# Side-chain requirements of a minibinder against a TerB family protein

The target was a bacterial tellurite resistance protein of the TerB family, or possibly one domain of it. Its modelled binding site spanned helical segments and neighbouring loops, where leucines and aromatic residues lay among polar and charged side chains.

Target sequence: MEILTQDKSSYLKGLLIIAKKDSVLAESEEIIIRQLAKRLGFSESFYEETLQSLLSNEYLSEDPLKFSDEKLSHSFIIDGLMLAYSDNDLDEREIDWLRQTAELNNINVKWFEDKDKEVQRNSIAGVKNEFALYSIID

The starting design was an 85-residue minibinder that met this site mainly through its third helix, with some support from its second.

Starting sequence: HKSPEELIKEAIKYSKELFRLADKLLEAIKNGEDLEELKKEYYRIFKKFSKAIRSNSEVKKTLKGLHKIVDALSDDILLLVGAIQ

Predicted starting complex, target first:
């Protein structure tokens, strides 16, 4: 499917909200965000020139994000959970933010809770899964 | 050498320029125009704004609200520009 420009912006913003504990991304988080940004169509030059500025901003809005497409919102929740579980320093506030974002996008609560447990189990077991975004964009 | 009052005036001046540049960027997006020069100018002024705010703790405290607005605007504008290019 083609993704609207605003949805691409929101997708990347949401990943940065999840990852932002300070001005510097963990290596595992940076790899994930870079891969997803590239798949969303952000140029490599944008990433190199602009990302550092975005990460260094002291105030990033933490409001939950709304997507225009149901498949995309589910994709974002899966990839967001994968990002949240990608390092060993899980912050429950990241999961809570994802839950609020799922609610804003009218995502079924049982689906969210089941997916949260599934991604957590896969992370503990070391299972490598493709990002959900890759199934949306062909 | 700059007093907190002078730094506050500078930060407010840069914020006004950033709002004007943001409007120009949004208009260029609507018109399908090239964004690169406006993006570079926005980032240059944003750095000056951030420097003025960070240079003095009284300035940072006094302009906390403006700082939040400018950071939020800047993140959204630059992400939107990146998504188009």
């Amino acid at each position: 499917m083609e993704i609207l420009t605003q949805d691409k912006s929101s997708y990347l913003k949401g990943l940065l909200i999840i990852a932002k504990k300070d001005s510097v991304l963990a290596e595992s988080e940076e790899i994930i965000i870079r891969q997803l940004a590239k798949r969303l169509g952000f140029s490599e030059s944008f990433y190199e020139e602009t990302l550092q500025s975005l990460l260094s901003n002291e105030y990033l809005s933490e409001d939950p994000l709304k997507f225009s497409d149901e498949k995309l919102s589910h994709s974002f929740i899966i990839d967001g959970l994968m990002l949240a579980y990608s390092d060993n320093d899980l912050d429950e506030r990241e999961i809570d933010w994802l839950r609020q974002t799922a609610e804003l996008n009218n995502i079924n609560v049982k689906w969210f809770e089941d997916k949260d447990k599934e991604v957590q189990r896969n992370s503990i077991a070391g299972v490598k899964n493709e990002f959900a975004l890759y199934s949306i964009i062909d | 050498h700059k007093s907190p009052e002078e730094l506050i005036k500078e930060a407010i001046k840069y914020s006004k320029e950033l709002f004007r540049l943001a409007d120009k960027l949004l208009e260029a997006i609507k018109n399908g125009e090239d964004l690169e020069e406006l993006k570079k100018e926005y980032y240059r002024i944003f750095k000056k704004f951030s420097k003025a705010i960070r240079s003095n703790s009284e300035v940072k405290k006094t302009l906390k609200g403006l700082h939040k607005i400018v950071d939020a605007l800047s993140d959204d504008i630059l992400l939107l520009v990146g998504a188009i290019q």

Each round tested one replacement in the third helix of the running best. All structures and effects on binding were computed rather than measured, each verdict reflecting how a predictive model judged the interface.

## The helix face from the phenylalanines to the tyrosine loop

The first round put leucine in place of Gly82, and the variant came out behind in the prediction. The glycine had only grazed target Phe42 and Phe46, and with leucine the binder could not be placed reliably. The helix may pass too close to the target here to admit a bulky side chain.

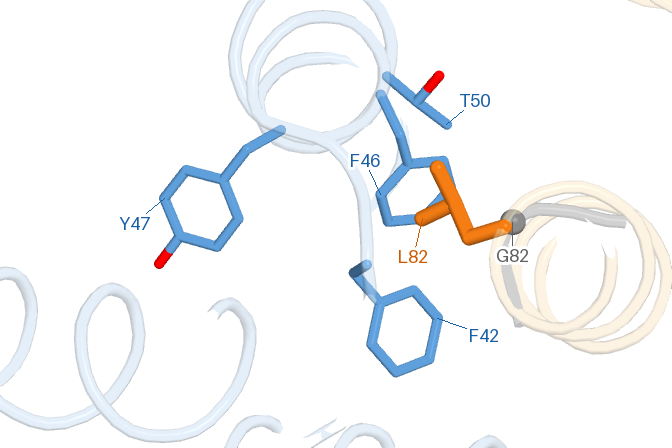
Leucine (orange) in place of Gly82 (gray), overlaid on the earlier pose, with target Phe42, Phe46, Tyr47 and Thr50 in blue. In every panel, a dashed line is a polar contact in that particular model; the description keeps to bonds found in a majority of the models.

Methionine in place of Leu79 also fell behind the running best. The leucine had rested against target Leu12, Lys13 and Leu54, whereas the variant gave no dependable model of the complex. Both side chains are hydrophobic, so leucine's branched shape probably mattered.

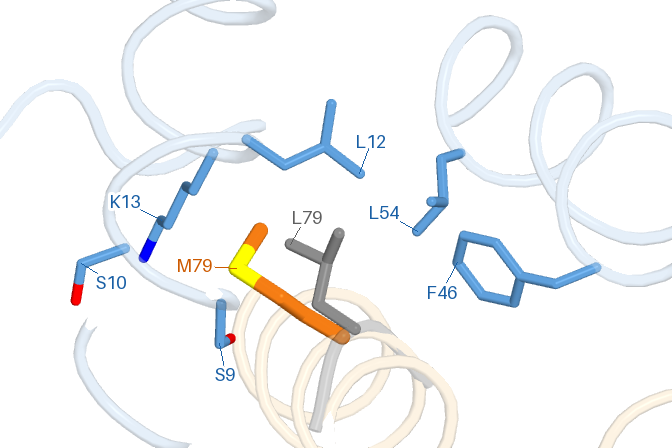
Methionine in place of Leu79, overlaid on the earlier pose, near target Leu12, Lys13, Phe46 and Leu54.

With leucine in place of His67, the prediction was about level, and the replacement was not kept. Histidine had lain against target Glu58 and Tyr59. The variant's binding geometry was uncertain, so contacts could not explain the tolerance.

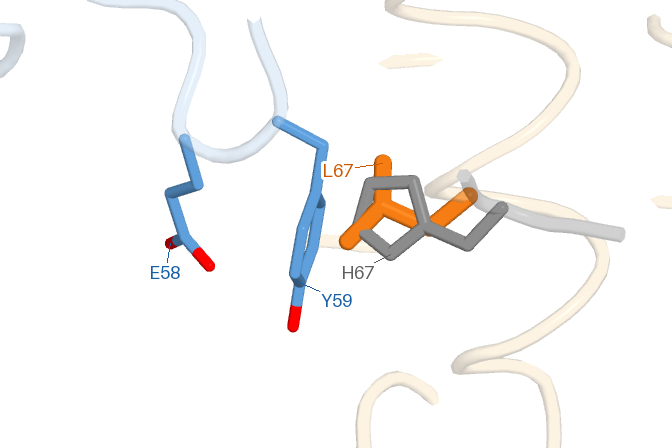
Leucine in place of His67, beside target Glu58 and Tyr59.

Lysine in place of Asp75 came out behind. The aspartate had touched target Leu54 and Leu60 and hydrogen-bonded to Asn57, but no trustworthy arrangement emerged for lysine. A positive charge may have been unwelcome among these leucines and near target Lys13.

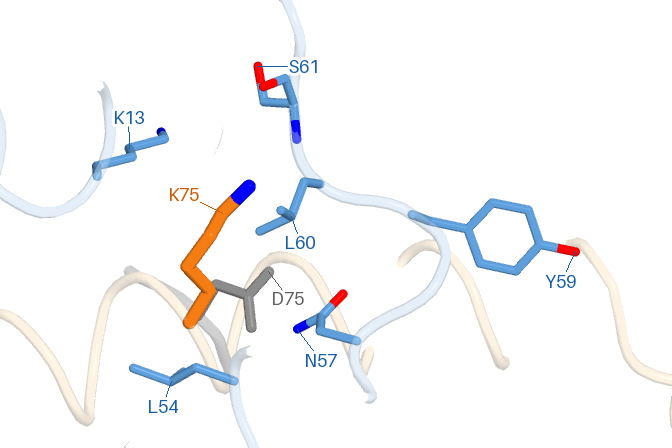
Lysine in place of Asp75, with target Lys13, Leu54, Asn57 and Leu60.

The next round tried alanine in place of Asp76, which trailed in the prediction. It removed a salt bridge to target Lys13 and left the binder's placement in doubt, suggesting that this charge pair helped to position the helix.

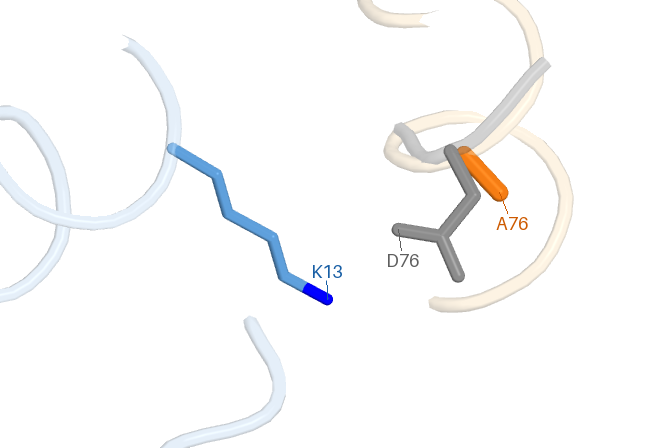
Alanine in place of Asp76, overlaid on the earlier pose, opposite target Lys13.

Glycine in place of Lys68 likewise finished behind. The lysine had leaned on target Tyr59, and without it the complex was poorly defined. Glycine offers the ring no side chain and also tends to destabilise helices, so either effect could have contributed.

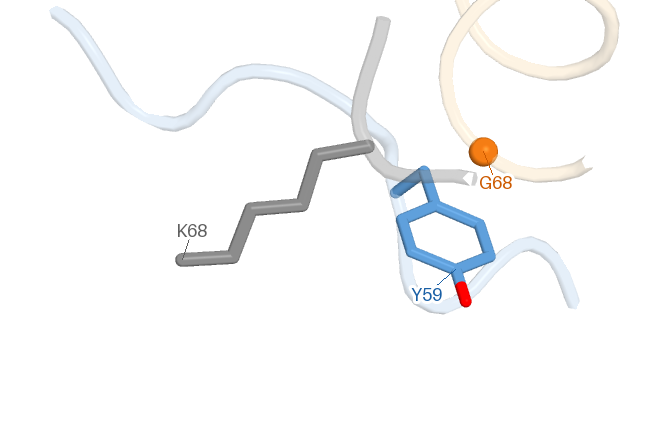
Glycine in place of Lys68, next to target Tyr59.

## The leucine patch and the surface around target Phe42

Methionine in place of Asp75 came out ahead in the prediction and became the running best. It gave up the aspartate's hydrogen bond to target Asn57, kept contact with Leu54 and Leu60, and reached Lys13 and Leu16. A backbone hydrogen bond also appeared between binder Asp71 and target Asn57. Taken with the lysine result, this suggested that the leucine patch preferred an uncharged, hydrophobic partner to a charge of either sign.

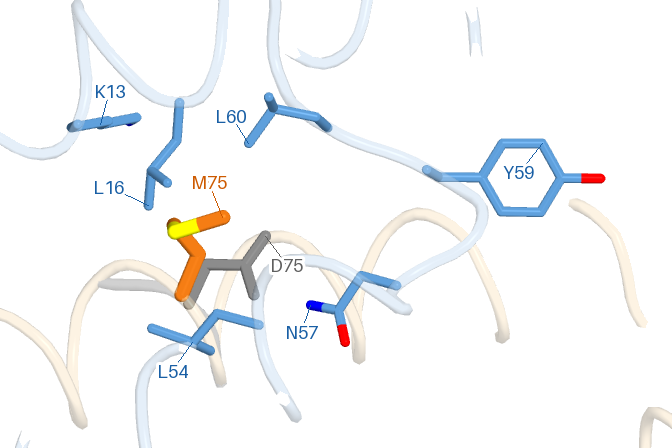
Methionine in place of Asp75, among target Lys13, Leu16, Leu54 and Leu60.

Leucine in place of Gly82 was tested again, now alongside Met75, and landed far behind. As before, glycine's light touch on target Phe42 and Phe46 gave way to an unresolved binding mode. The new packing at position 75 apparently did nothing to make room here.

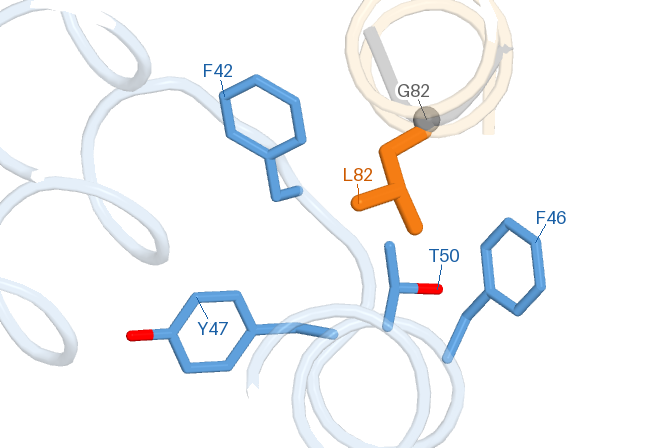
Leucine in place of Gly82, facing target Phe42, Phe46, Tyr47 and Thr50.

The prediction put proline in place of Ala83 behind the running best. Alanine had sat against target Phe42, while proline also met Thr5 and Lys8, but with the binder in a different orientation. Proline lacks the amide hydrogen needed for helical bonding and may have distorted the end of the helix.

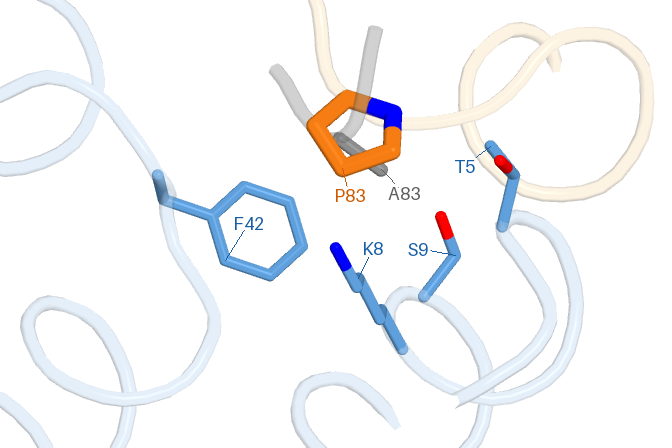
Proline in place of Ala83, with target Thr5, Lys8, Ser9 and Phe42.

Threonine in place of Ala83 came out far behind. Where alanine had fitted against target Phe42, threonine yielded no convincing complex. Its polar side chain branches close to the backbone, which plausibly suited neither the helix nor a tight spot beside an aromatic ring.

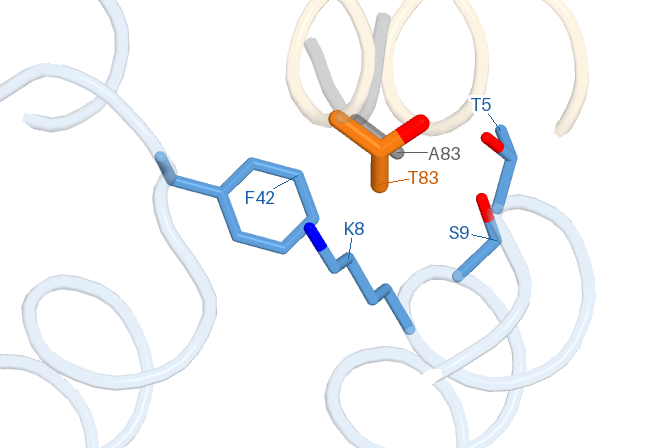
Threonine in place of Ala83, near target Thr5, Lys8, Ser9 and Phe42.

## The loop around target Tyr59

Arginine in place of His67 fell behind in the prediction. It retained histidine's contact with target Tyr59 but lost that with Glu58, forming no salt bridge despite their opposite charges. Hydrogen bonds gained elsewhere, from binder Tyr43 to target Ser53 and a backbone one between binder Leu79 and target Ser9, did not compensate. Since leucine had been tolerated, arginine's length or charge may have been the difficulty.

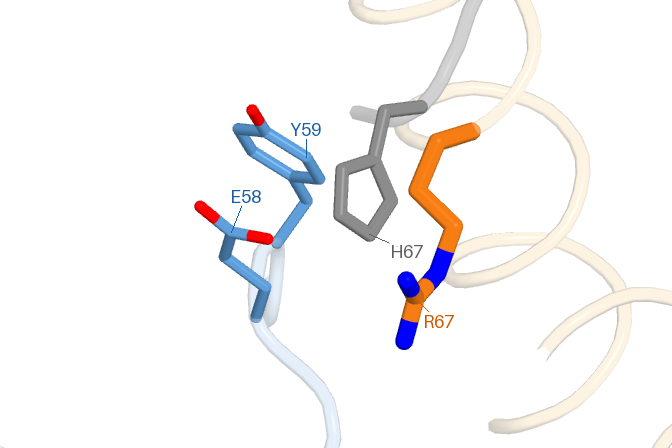
Arginine in place of His67, beside target Glu58 and Tyr59.

Tyrosine in place of Ala72 came out far ahead and was carried forward with Met75. Alanine had made no consistent contact, whereas tyrosine lay against target Tyr59, Leu60 and Ser61. Binder Leu79 also gained contact with target Phe46. The large ring probably filled vacant space beside the loop, extending the packed surface one helical turn from Met75.

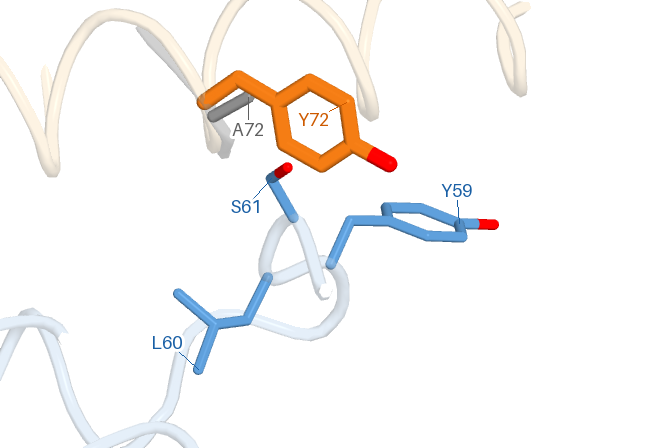
Tyrosine in place of Ala72, against target Tyr59, Leu60 and Ser61.

## The target's N-terminal helix and the rim of the site

With valine in place of Leu79, the design dropped far behind in the prediction. Leucine had spanned target Leu12, Lys13, Phe46 and Leu54. Of these, valine kept only Leu12, touching Ser9 and Phe42 instead, and the binder's own Phe46 lost contact with target Asn57. Valine was probably too short to bridge the site, although the earlier methionine result implied that length alone was not enough.

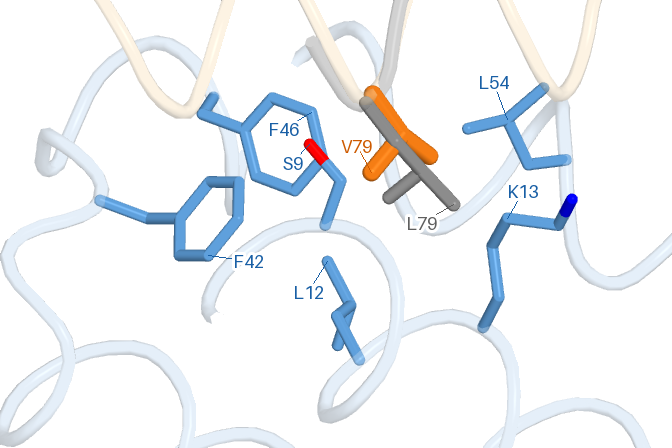
Valine in place of Leu79, with target Ser9, Leu12, Lys13, Phe42, Phe46 and Leu54.

Methionine in place of Ala83 also finished far behind. It added target Thr5 and Lys8 to alanine's contact with Phe42, while binder Met75 and Leu79 picked up contacts with target Lys13 and Phe42, respectively. These gains did not explain the outcome. Together with proline and threonine, however, the result pointed to a position best served by a small, helix-favouring residue.

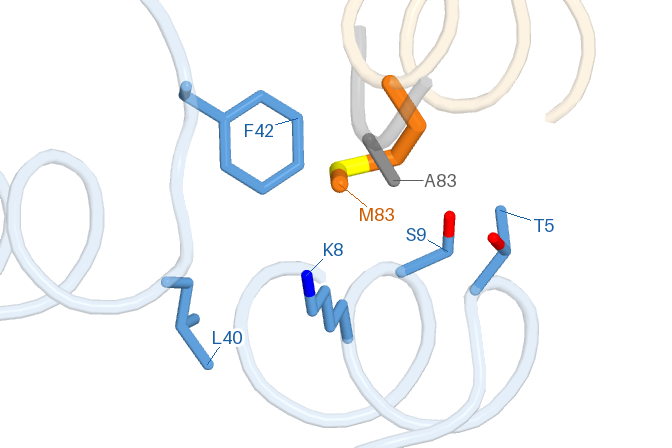
Methionine in place of Ala83, near target Thr5, Lys8, Leu40 and Phe42.

Alanine in place of Ile84 moved ahead in the prediction and joined Tyr72 and Met75 in the running best. Isoleucine had pressed on target Thr5, which the new alanine merely brushed, and binder Ala83 now settled against that threonine. Removing bulk may have let the helix end sit more snugly.

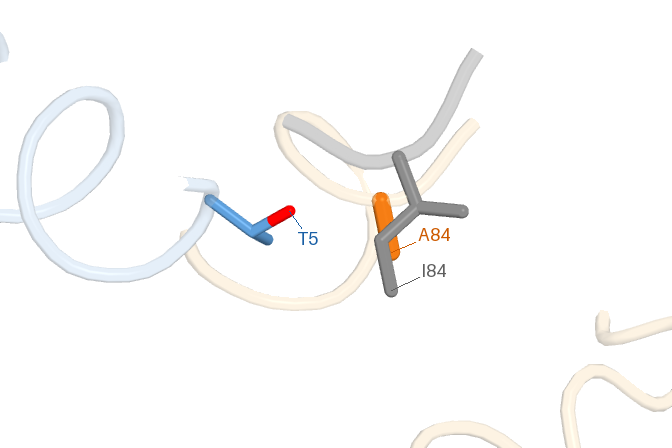
Alanine in place of Ile84, next to target Thr5.

Histidine in place of Lys60 left the prediction essentially unchanged and was not adopted. The lysine's salt bridge to target Glu58 became a hydrogen bond, suggesting that a full positive charge was not essential at this edge.

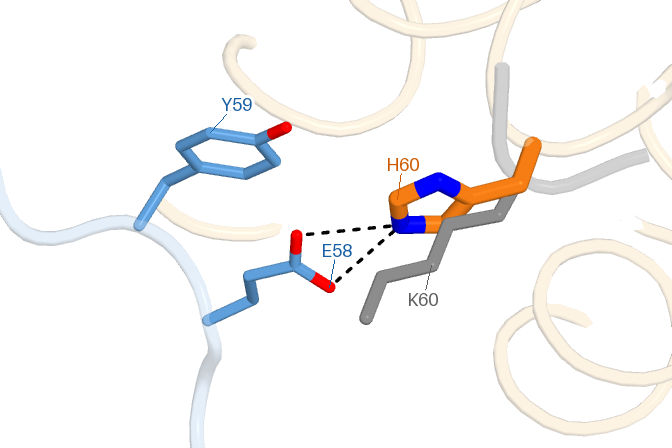
Histidine in place of Lys60, with target Glu58 and Tyr59.

## The interface as a whole

The best design overall carried tyrosine in place of Ala72, methionine in place of Asp75 and alanine in place of Ile84. It came out far ahead of the start in the prediction, and its interface was modelled with confidence.

Final sequence: HKSPEELIKEAIKYSKELFRLADKLLEAIKNGEDLEELKKEYYRIFKKFSKAIRSNSEVKKTLKGLHKIVDYLSMDILLLVGAAQ

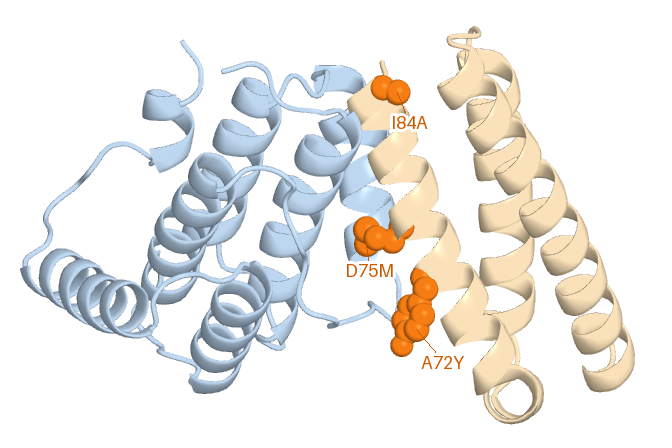
The final complex, with the target in pale blue, the binder in pale orange and its Tyr72, Met75 and Ala84 side chains as orange spheres.

The predictions favoured a binder helix with a well-fitted hydrophobic centre. This meant an aromatic ring at position 72 against the target's Tyr59 loop, a flexible nonpolar chain at 75 among target Leu16, Leu54 and Leu60, and leucine at 79 reaching from target Leu12 to Leu54. Around that centre, they favoured keeping binder Lys68 against target Tyr59 and binder Asp76 paired with target Lys13. Binder Asp71 and Tyr43 supplied hydrogen bonds to the target, although neither was varied, while positions 60 and 67 each tolerated an alternative without gain.

Near the binder's C-terminus, the predictions preferred small residues: glycine at 82 and alanine at 83 and 84. They argued against bulk in that stretch, proline or threonine at 83, a charge at 75, arginine at 67, and valine or methionine at 79. A larger side chain improved predicted binding where there appeared to be room for it, but added contacts alone did not make a better design.